Editing a minibinder against Immunity protein 53

The target is Immunity protein 53 from Actinomycetes, possibly a single domain of it.

Target sequence: MTSNGAEATEQGWDAPWYRVRTERFQASFLPSADEPLDAVCNVDVEVRLTADESRWSATVFTLAEVERLMEKDSRTGESLSGRYFWCSDGLIVRDAGIDNITNVLTGLLDCGDFTQVLQRLDDD

Starting binder sequence: GPGFSVPVKLPDYEEAVELVKEGLEERGYDTKDLEFEDKSKEEDSESPFNAKIRNKKGNLVASAAYKKSTQEIVIYLTEAIEELKLN

Here is the predicted structure of the unmutated complex.
Amino acid sequence: MTSNGAEATEQGWDAPWYRVRTERFQASFLPSADEPLDAVCNVDVEVRLTADESRWSATVFTLAEVERLMEKDSRTGESLSGRYFWCSDGLIVRDAGIDNITNVLTGLLDCGDFTQVLQRLDDD
Amino acid sequence: GPGFSVPVKLPDYEEAVELVKEGLEERGYDTKDLEFEDKSKEEDSESPFNAKIRNKKGNLVASAAYKKSTQEIVIYLTEAIEELKLN
Repeated sequence: MTSNGAEATEQGWDAPWYRVRTERFQASFLPSADEPLDAVCNVDVEVRLTADESRWSATVFTLAEVERLMEKDSRTGESLSGRYFWCSDGLIVRDAGIDNITNVLTGLLDCGDFTQVLQRLDDD
Repeated sequence: GPGFSVPVKLPDYEEAVELVKEGLEERGYDTKDLEFEDKSKEEDSESPFNAKIRNKKGNLVASAAYKKSTQEIVIYLTEAIEELKLN
């Protein structure tokens, strides 16, 4: 795969994880089985920052996926029959795909918001 | 690689192992000699299940983890699992 930008240096499967490395972080995604990587819309991610080896998490959704989940809840009764959505480490992105999410993570570091947006994980 | 998923709400490790075996058996694979290597402490401190699954020869036949965003165990199969096909 050709790098999507100057920062991605390696990416590939370490199943069940899809891992992306840049100069500033390593991101490990847990996509659903059989889901094309460019269509990923609901994914757990762990990020390890190169600078200090700190670990961070997010659960990334597209806005469309949040809507789909709330409609499902309206049928099952969960979350007050879909009247709210809550995820403590939730991050909503506009576009699907591992590449887009990686670019968002890079942008959060660039703008200085990364540690406010992602949730700090405990050290081993 | 080929895979499947099993819906489950917040399993413990033993529950997850049982669900993975049931899913493999449903798909025609013999699970009696599988060894589950627990990886949950190494990469994701919040995950109740993360495992490498090996046959009796030690070959990796599957990898699995709990995906909290969709409340399911995701299982990825290797080519070696085809040695376990039941008649």

Every structure and every effect on binding described here is computed, not measured.

When Lys67→Arg is introduced into the starting binder, the first parent sequence, predicted binding declines. Lys67, on binder strand 4, hydrogen-bonds to the backbone of target Leu30 and Asn42 and lies against Leu30, Pro31 and Ser32. With arginine, no reliable bound arrangement emerges. The charge is unchanged, so the site may depend on lysine's particular shape.

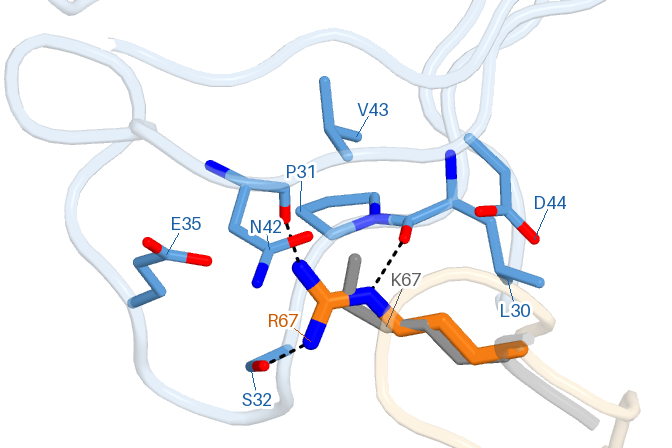
Lys67→Arg near target Leu30, Pro31, Ser32 and Asn42, with the old side chain gray, the new one orange and target residues blue. Only one of the repeated predictions is pictured each time, with dashes for its possible hydrogen bonds; the text goes by what most predictions agree on, which may be fewer bonds.

Carrying Phe4→Leu + Val74→Phe, the binder is expected to attach less firmly. Phe4, on strand 1, only grazes target Ala33, while Val74, on strand 5, brushes target Pro16 and Pro31 through Ala33. The design cannot be placed with confidence. A ring at 74 may crowd that loop, but either edit could be responsible.

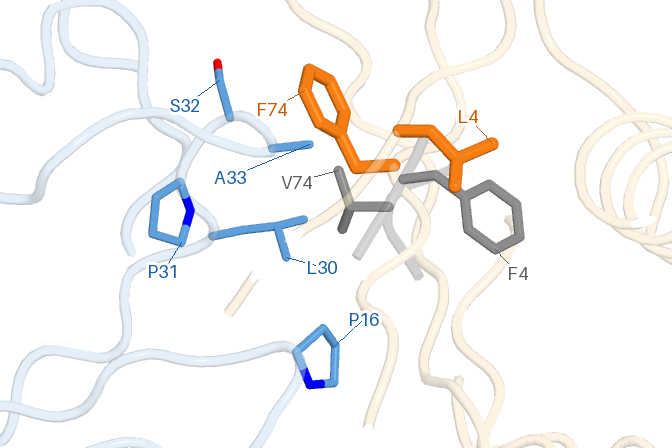
Phe4→Leu + Val74→Phe, with target Pro16 and Leu30 through Ala33.

Ala65→Gly + Lys67→Arg pushes modelled binding downward. In the parent sequence both strand 4 residues rest on target Leu30, whereas this design finds no convincing position. Glycine removes a packing methyl group and can loosen a strand, but Arg67 is already unfavorable alone, so the cost of glycine is unknown.

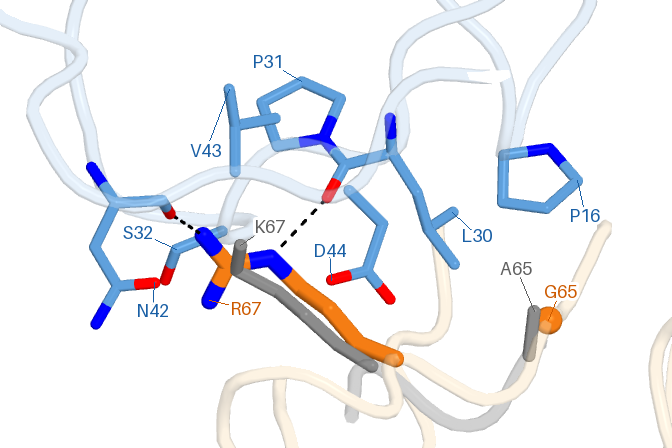
Ala65→Gly + Lys67→Arg beside target Pro16, Leu30 and Asn42.

Evaluated Glu43→Lys + Lys52→Tyr. This design is predicted to bind about as strongly as the parent sequence, which stays. Binder loop residue 43 loses its salt bridge to target Arg19 and makes backbone hydrogen bonds to Arg48 and Arg55, while placing a positive charge near Arg48. On strand 3, Tyr52 hydrogen-bonds to target Asp14, replacing lysine's salt bridge there and its bond to the Ala15 backbone. Binder Tyr76 also loses its bond to target Pro31. Gains and losses may cancel.

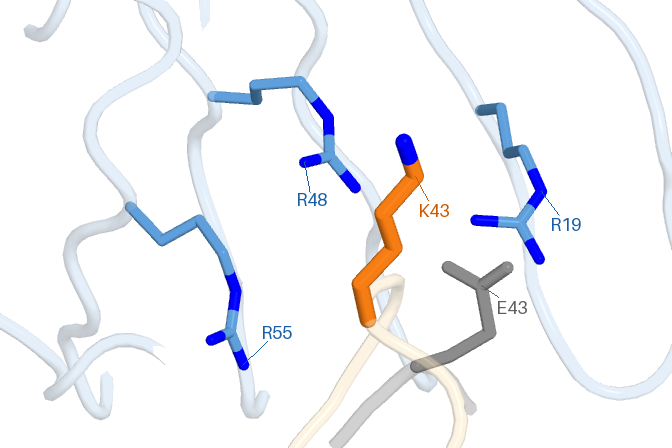
Glu43→Lys among target Arg19, Arg48 and Arg55.

Tried Tyr76→Arg; binding rises, per the model. On strand 5, arginine keeps tyrosine's packing against target Trp13, Ala15 and Pro16 and its hydrogen bond to the Ser32 backbone, but not the bond to Pro31. Binder Val74 settles against target Ser32, and binder Lys67 comes off Pro31. A long, flexible side chain may fit this patch better than a rigid ring. Arg76 is carried forward.

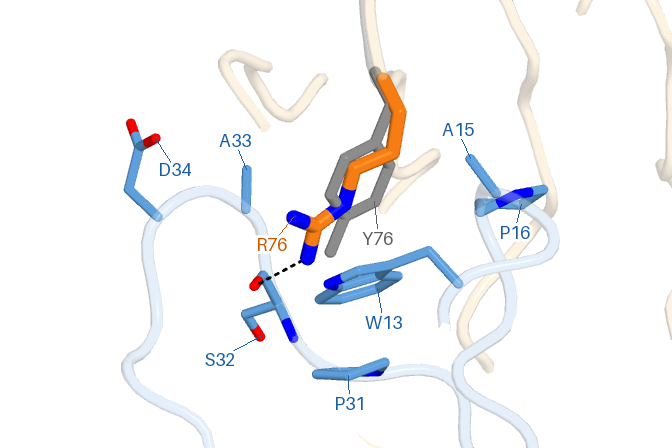
Tyr76→Arg with target Trp13, Ala15, Pro16, Pro31 and Ser32.

When Glu46→Lys is introduced into the parent sequence, computed binding holds steady. This binder loop residue still leans on target Leu121 and adds a backbone hydrogen bond to the target's own Glu46, while binder Lys68 gains a bond to target Thr59. Charge seems to matter little here, and the edit is not kept.

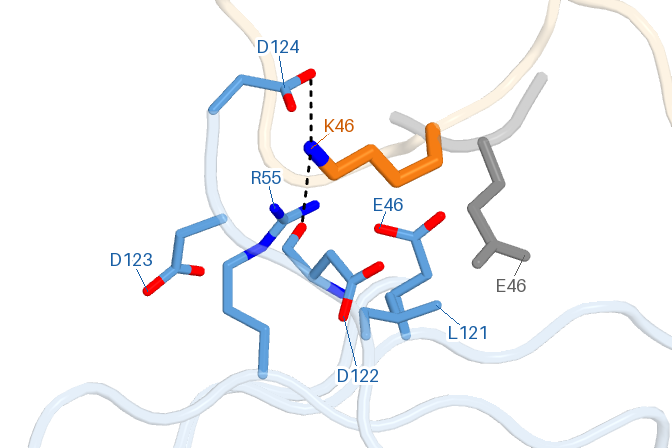
Binder Glu46→Lys near target Glu46, Arg55 and Leu121.

With Lys9→Ile + Ser69→Thr, the binder is predicted to attach less firmly. Both sit in loops. Ile9 gives up a salt bridge to target Glu78. Thr69 keeps the hydrogen bond to target Asn42 and touches Thr59, but loses serine's bonds to Asp44. Backbone bonds from binder Lys68 to target Asp44 and from binder Asp44 to target Arg55 also go. The lost polar contacts plausibly explain the decline, though neither edit is isolated.

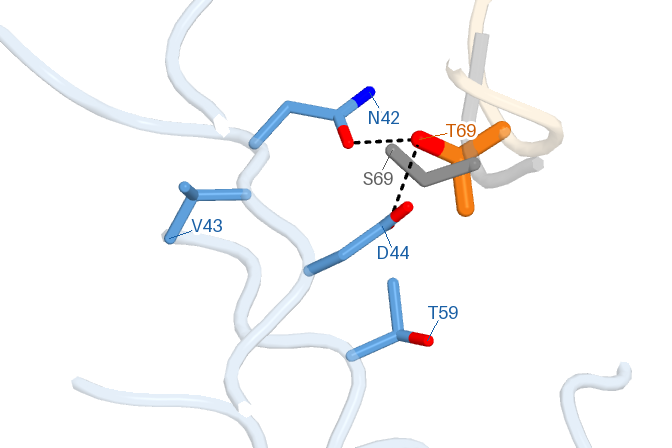
Ser69→Thr beside target Asn42, Asp44 and Thr59.

Ser5→Thr + Lys52→Ala pushes predicted binding sharply downward. Ser5, on strand 1, scarcely reaches target Ala33, whereas Lys52 pairs with target Asp14 and bonds to the Ala15 backbone. The design yields no trustworthy complex. Alanine cannot supply those polar contacts, making it the likelier cause, although threonine may contribute.

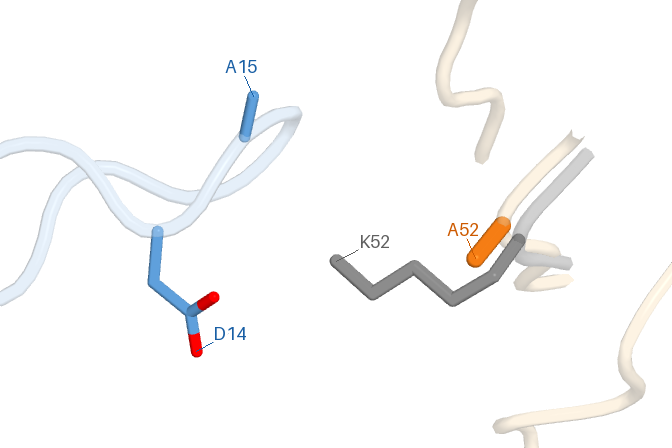
Lys52→Ala with target Asp14 and Ala15.

Evaluated Phe49→Leu + Lys52→Tyr. This design is computed to bind more strongly than the parent sequence, and both strand 3 edits are kept. Residue 49 has no lasting target contact before or after. Tyr52 again hydrogen-bonds to target Asp14 in place of the salt bridge. Binder Asn50 gains a hydrogen bond to target Trp17 and binder Ala65 meets Pro16, while binder Ser63 stops packing against Ala15. The sheet may seat differently, but neither edit can take sole credit, and Tyr52 gave no net gain alongside Lys43.

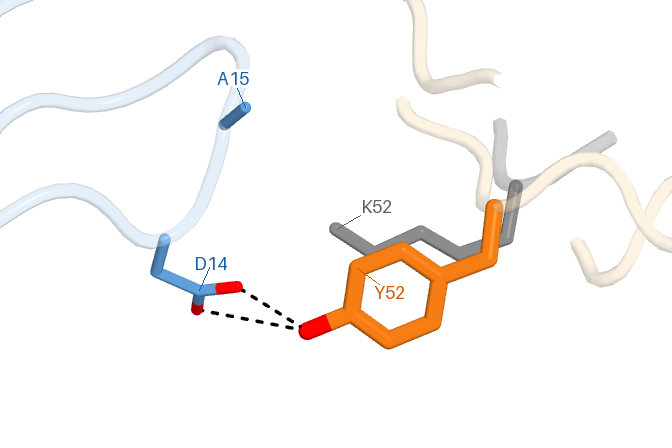
Lys52→Tyr with target Asp14 and Ala15.

Tried Ser63→Trp; modelled binding drops steeply. On strand 4, tryptophan retains the hydrogen bond to the target Ala15 backbone and adds packing against Ala15 and Pro16. However, binder Tyr52 loses its bond to target Asp14, and target Trp17 loses its bond to binder Asn50 and its contact with binder Ala65. The bulky ring probably wedges those neighbors away.

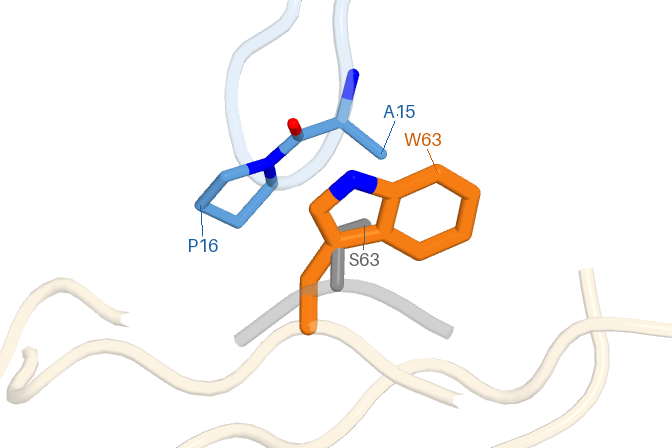
Ser63→Trp beside target Ala15 and Pro16.

When Glu43→Tyr + Arg76→Met enters the parent sequence, predicted binding is about level, and neither edit is kept. Tyr43 trades the salt bridge with target Arg19 for a hydrogen bond, lies against Trp17, Arg19 and Glu46, and removes a negative charge near Asp14. Met76 still covers target Trp13, Ala15 and Pro16 but loses Ala33 and the Ser32 backbone bond. Each edit may be tolerated, or one may offset the other.

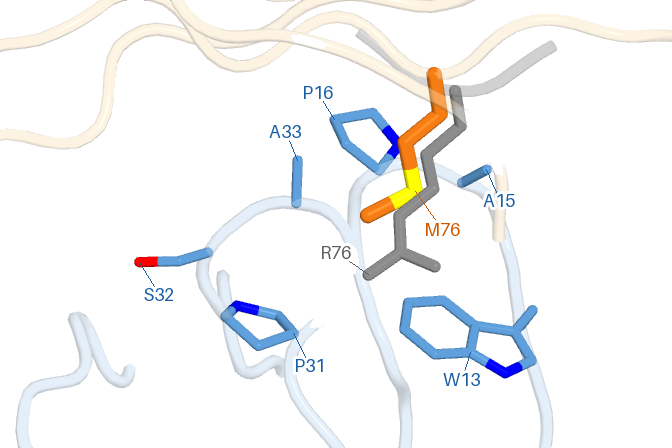
Arg76→Met with target Trp13, Ala15, Pro16 and Ser32.

Carrying Glu72→Asn + Arg76→Phe, the binder is expected to attach far less firmly. Both strand 5 positions lose their hydrogen bonds to target Ser32. Phe76 preserves arginine's packing partners, but binder Ala65 parts from target Trp17. Releasing Ser32 at both positions, or adding a rigid ring, could be the cause.

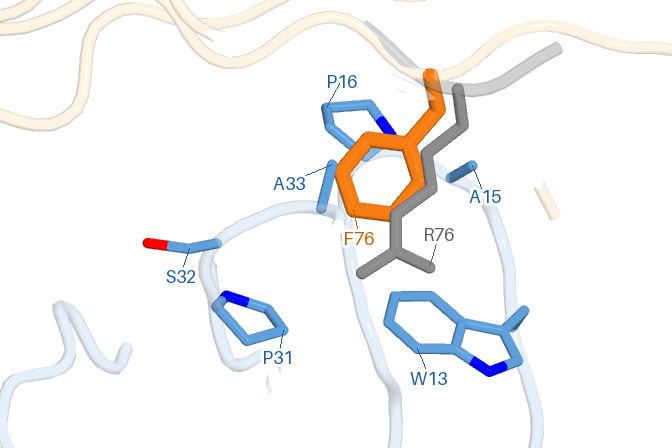
Arg76→Phe with target Trp13, Pro16, Ser32 and Ala33.

Val74→Leu moves computed binding downward. Valine touches target Ala33, while the longer leucine reaches Leu30 and Ser32 instead. These contacts do not explain the decline; a compact, beta-branched residue may simply suit this strand better.

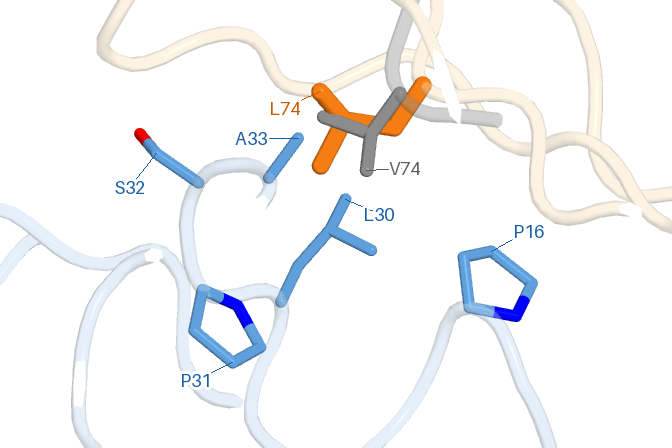
Val74→Leu near target Leu30, Ser32 and Ala33.

Evaluated Asn50→Phe + Ser63→Leu. This design is predicted to bind much more weakly than the parent sequence. Asn50 hydrogen-bonds to and rests on target Trp17, and Ser63 bonds to the target Ala15 backbone. Their replacements are larger and nonpolar, and the binder's placement becomes uncertain. Crowding at 63 would agree with the tryptophan result, but the edits are not separated.

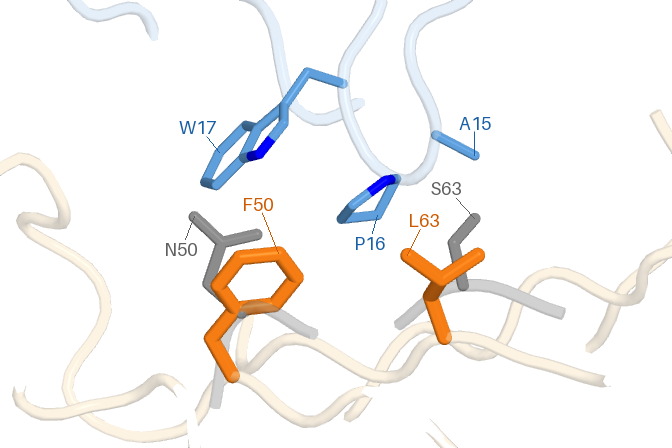
Asn50→Phe + Ser63→Leu with target Ala15, Pro16 and Trp17.

Tried Lys67→Thr; binding falls heavily, per the model, and no dependable complex forms. Threonine is uncharged and probably too short to reach the backbone of target Leu30 and Asn42. Taken with the arginine result, this suggests that the site needs both lysine's reach and its compact tip.

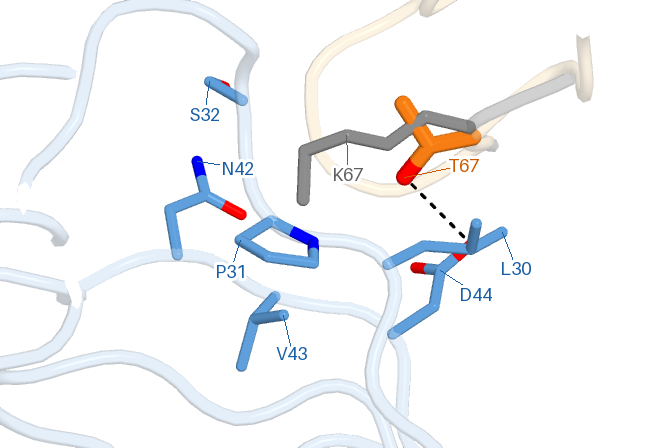
Lys67→Thr near target Leu30, Pro31, Ser32 and Asn42.

When Ala65→Arg + Arg76→Thr is introduced, predicted binding declines greatly. Ala65 nestles among target Pro16, Trp17 and Leu30, where arginine likely lacks room. Threonine at 76 may be too short to span target Trp13, Ala15 and Pro16. With no credible bound structure, both explanations remain open.

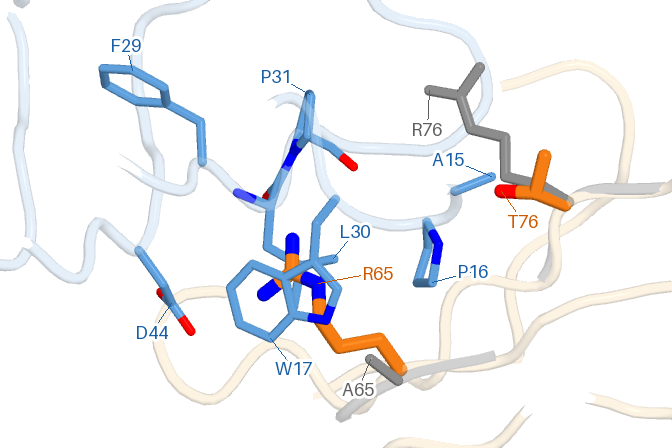
Ala65→Arg + Arg76→Thr laid onto the earlier design's pose, with target Ala15, Pro16, Trp17 and Leu30.

Carrying Ser5→Asn, the binder is expected to attach far more firmly. Where serine only skims target Ala33, asparagine packs against Ser32 and Ala33 and hydrogen-bonds to the Ala33 backbone. Binder Lys67 gains a hydrogen bond to target Ser32 and a salt bridge to Glu35, although binder Glu43 now sits near the like-charged target Glu46. The longer amide side chain appears to secure the target loop around Ala33. Asn5 joins the parent sequence.

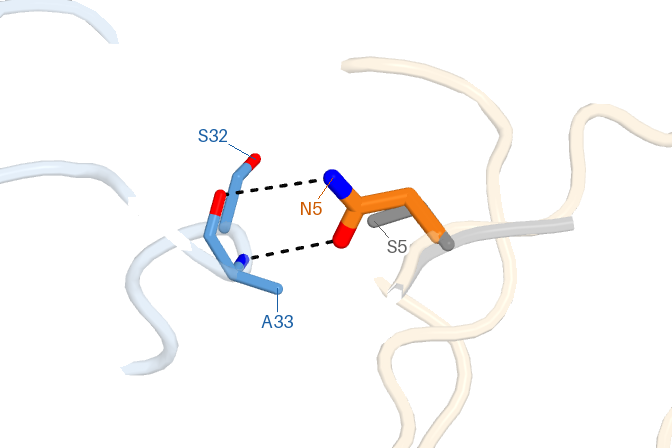
Ser5→Asn beside target Ser32 and Ala33.

Gly3→Ser pushes modelled binding downward. On strand 1, glycine lightly brushes target Ala33 and Asp34, while serine rests against Ala33. Binder Ser63 and Lys68 also gain packing with target Ala15 and Asp44, respectively. The added contacts do not account for the decline, and glycine stays.

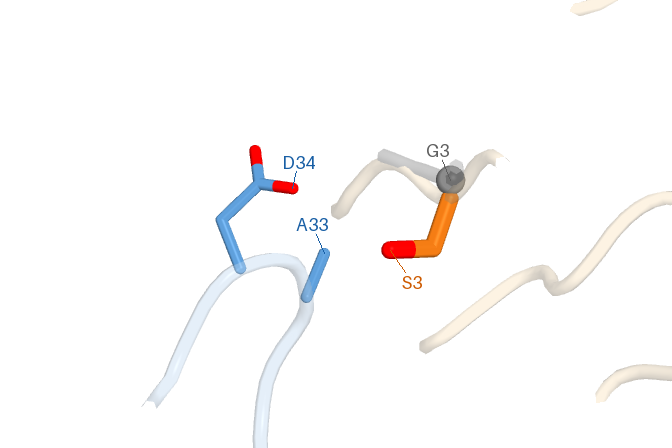
Gly3→Ser beside target Ala33 and Asp34.

The best design overall carries Ser5→Asn + Phe49→Leu + Lys52→Tyr + Tyr76→Arg. It is predicted to bind far better than the starting binder, with a confidently modelled interface.

Final binder sequence: GPGFNVPVKLPDYEEAVELVKEGLEERGYDTKDLEFEDKSKEEDSESPLNAYIRNKKGNLVASAAYKKSTQEIVIRLTEAIEELKLN

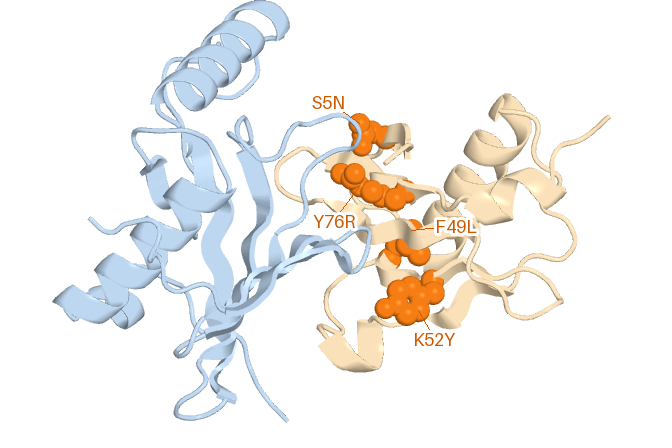
The whole final complex, with the target pale blue, the binder pale orange and side chains that differ from the start as orange spheres.

The predictions favor a binder that holds the target's Leu30 to Glu35 loop and its Trp13 to Trp17 stretch together. The clearest gains come from asparagine at binder position 5, bonding to the loop's backbone, and arginine at 76, long enough to touch both regions. Position 67 favors lysine over arginine or threonine. Position 52 appears to want a hydrogen-bond donor for target Asp14, with tyrosine doing best alongside Leu49.

With less certainty, because they change only in paired edits, the predictions favor keeping the binder's other polar links: Asn50 to target Trp17, Ser69 to Asn42 and Asp44, Glu72 to Ser32, and Lys9 to Glu78. Binder loop positions 43 and 46 seem tolerant. The main thing to avoid is added bulk at binder Gly3, Ser63, Val74 and probably Ala65, since a larger side chain can touch more of the target and still lower predicted binding.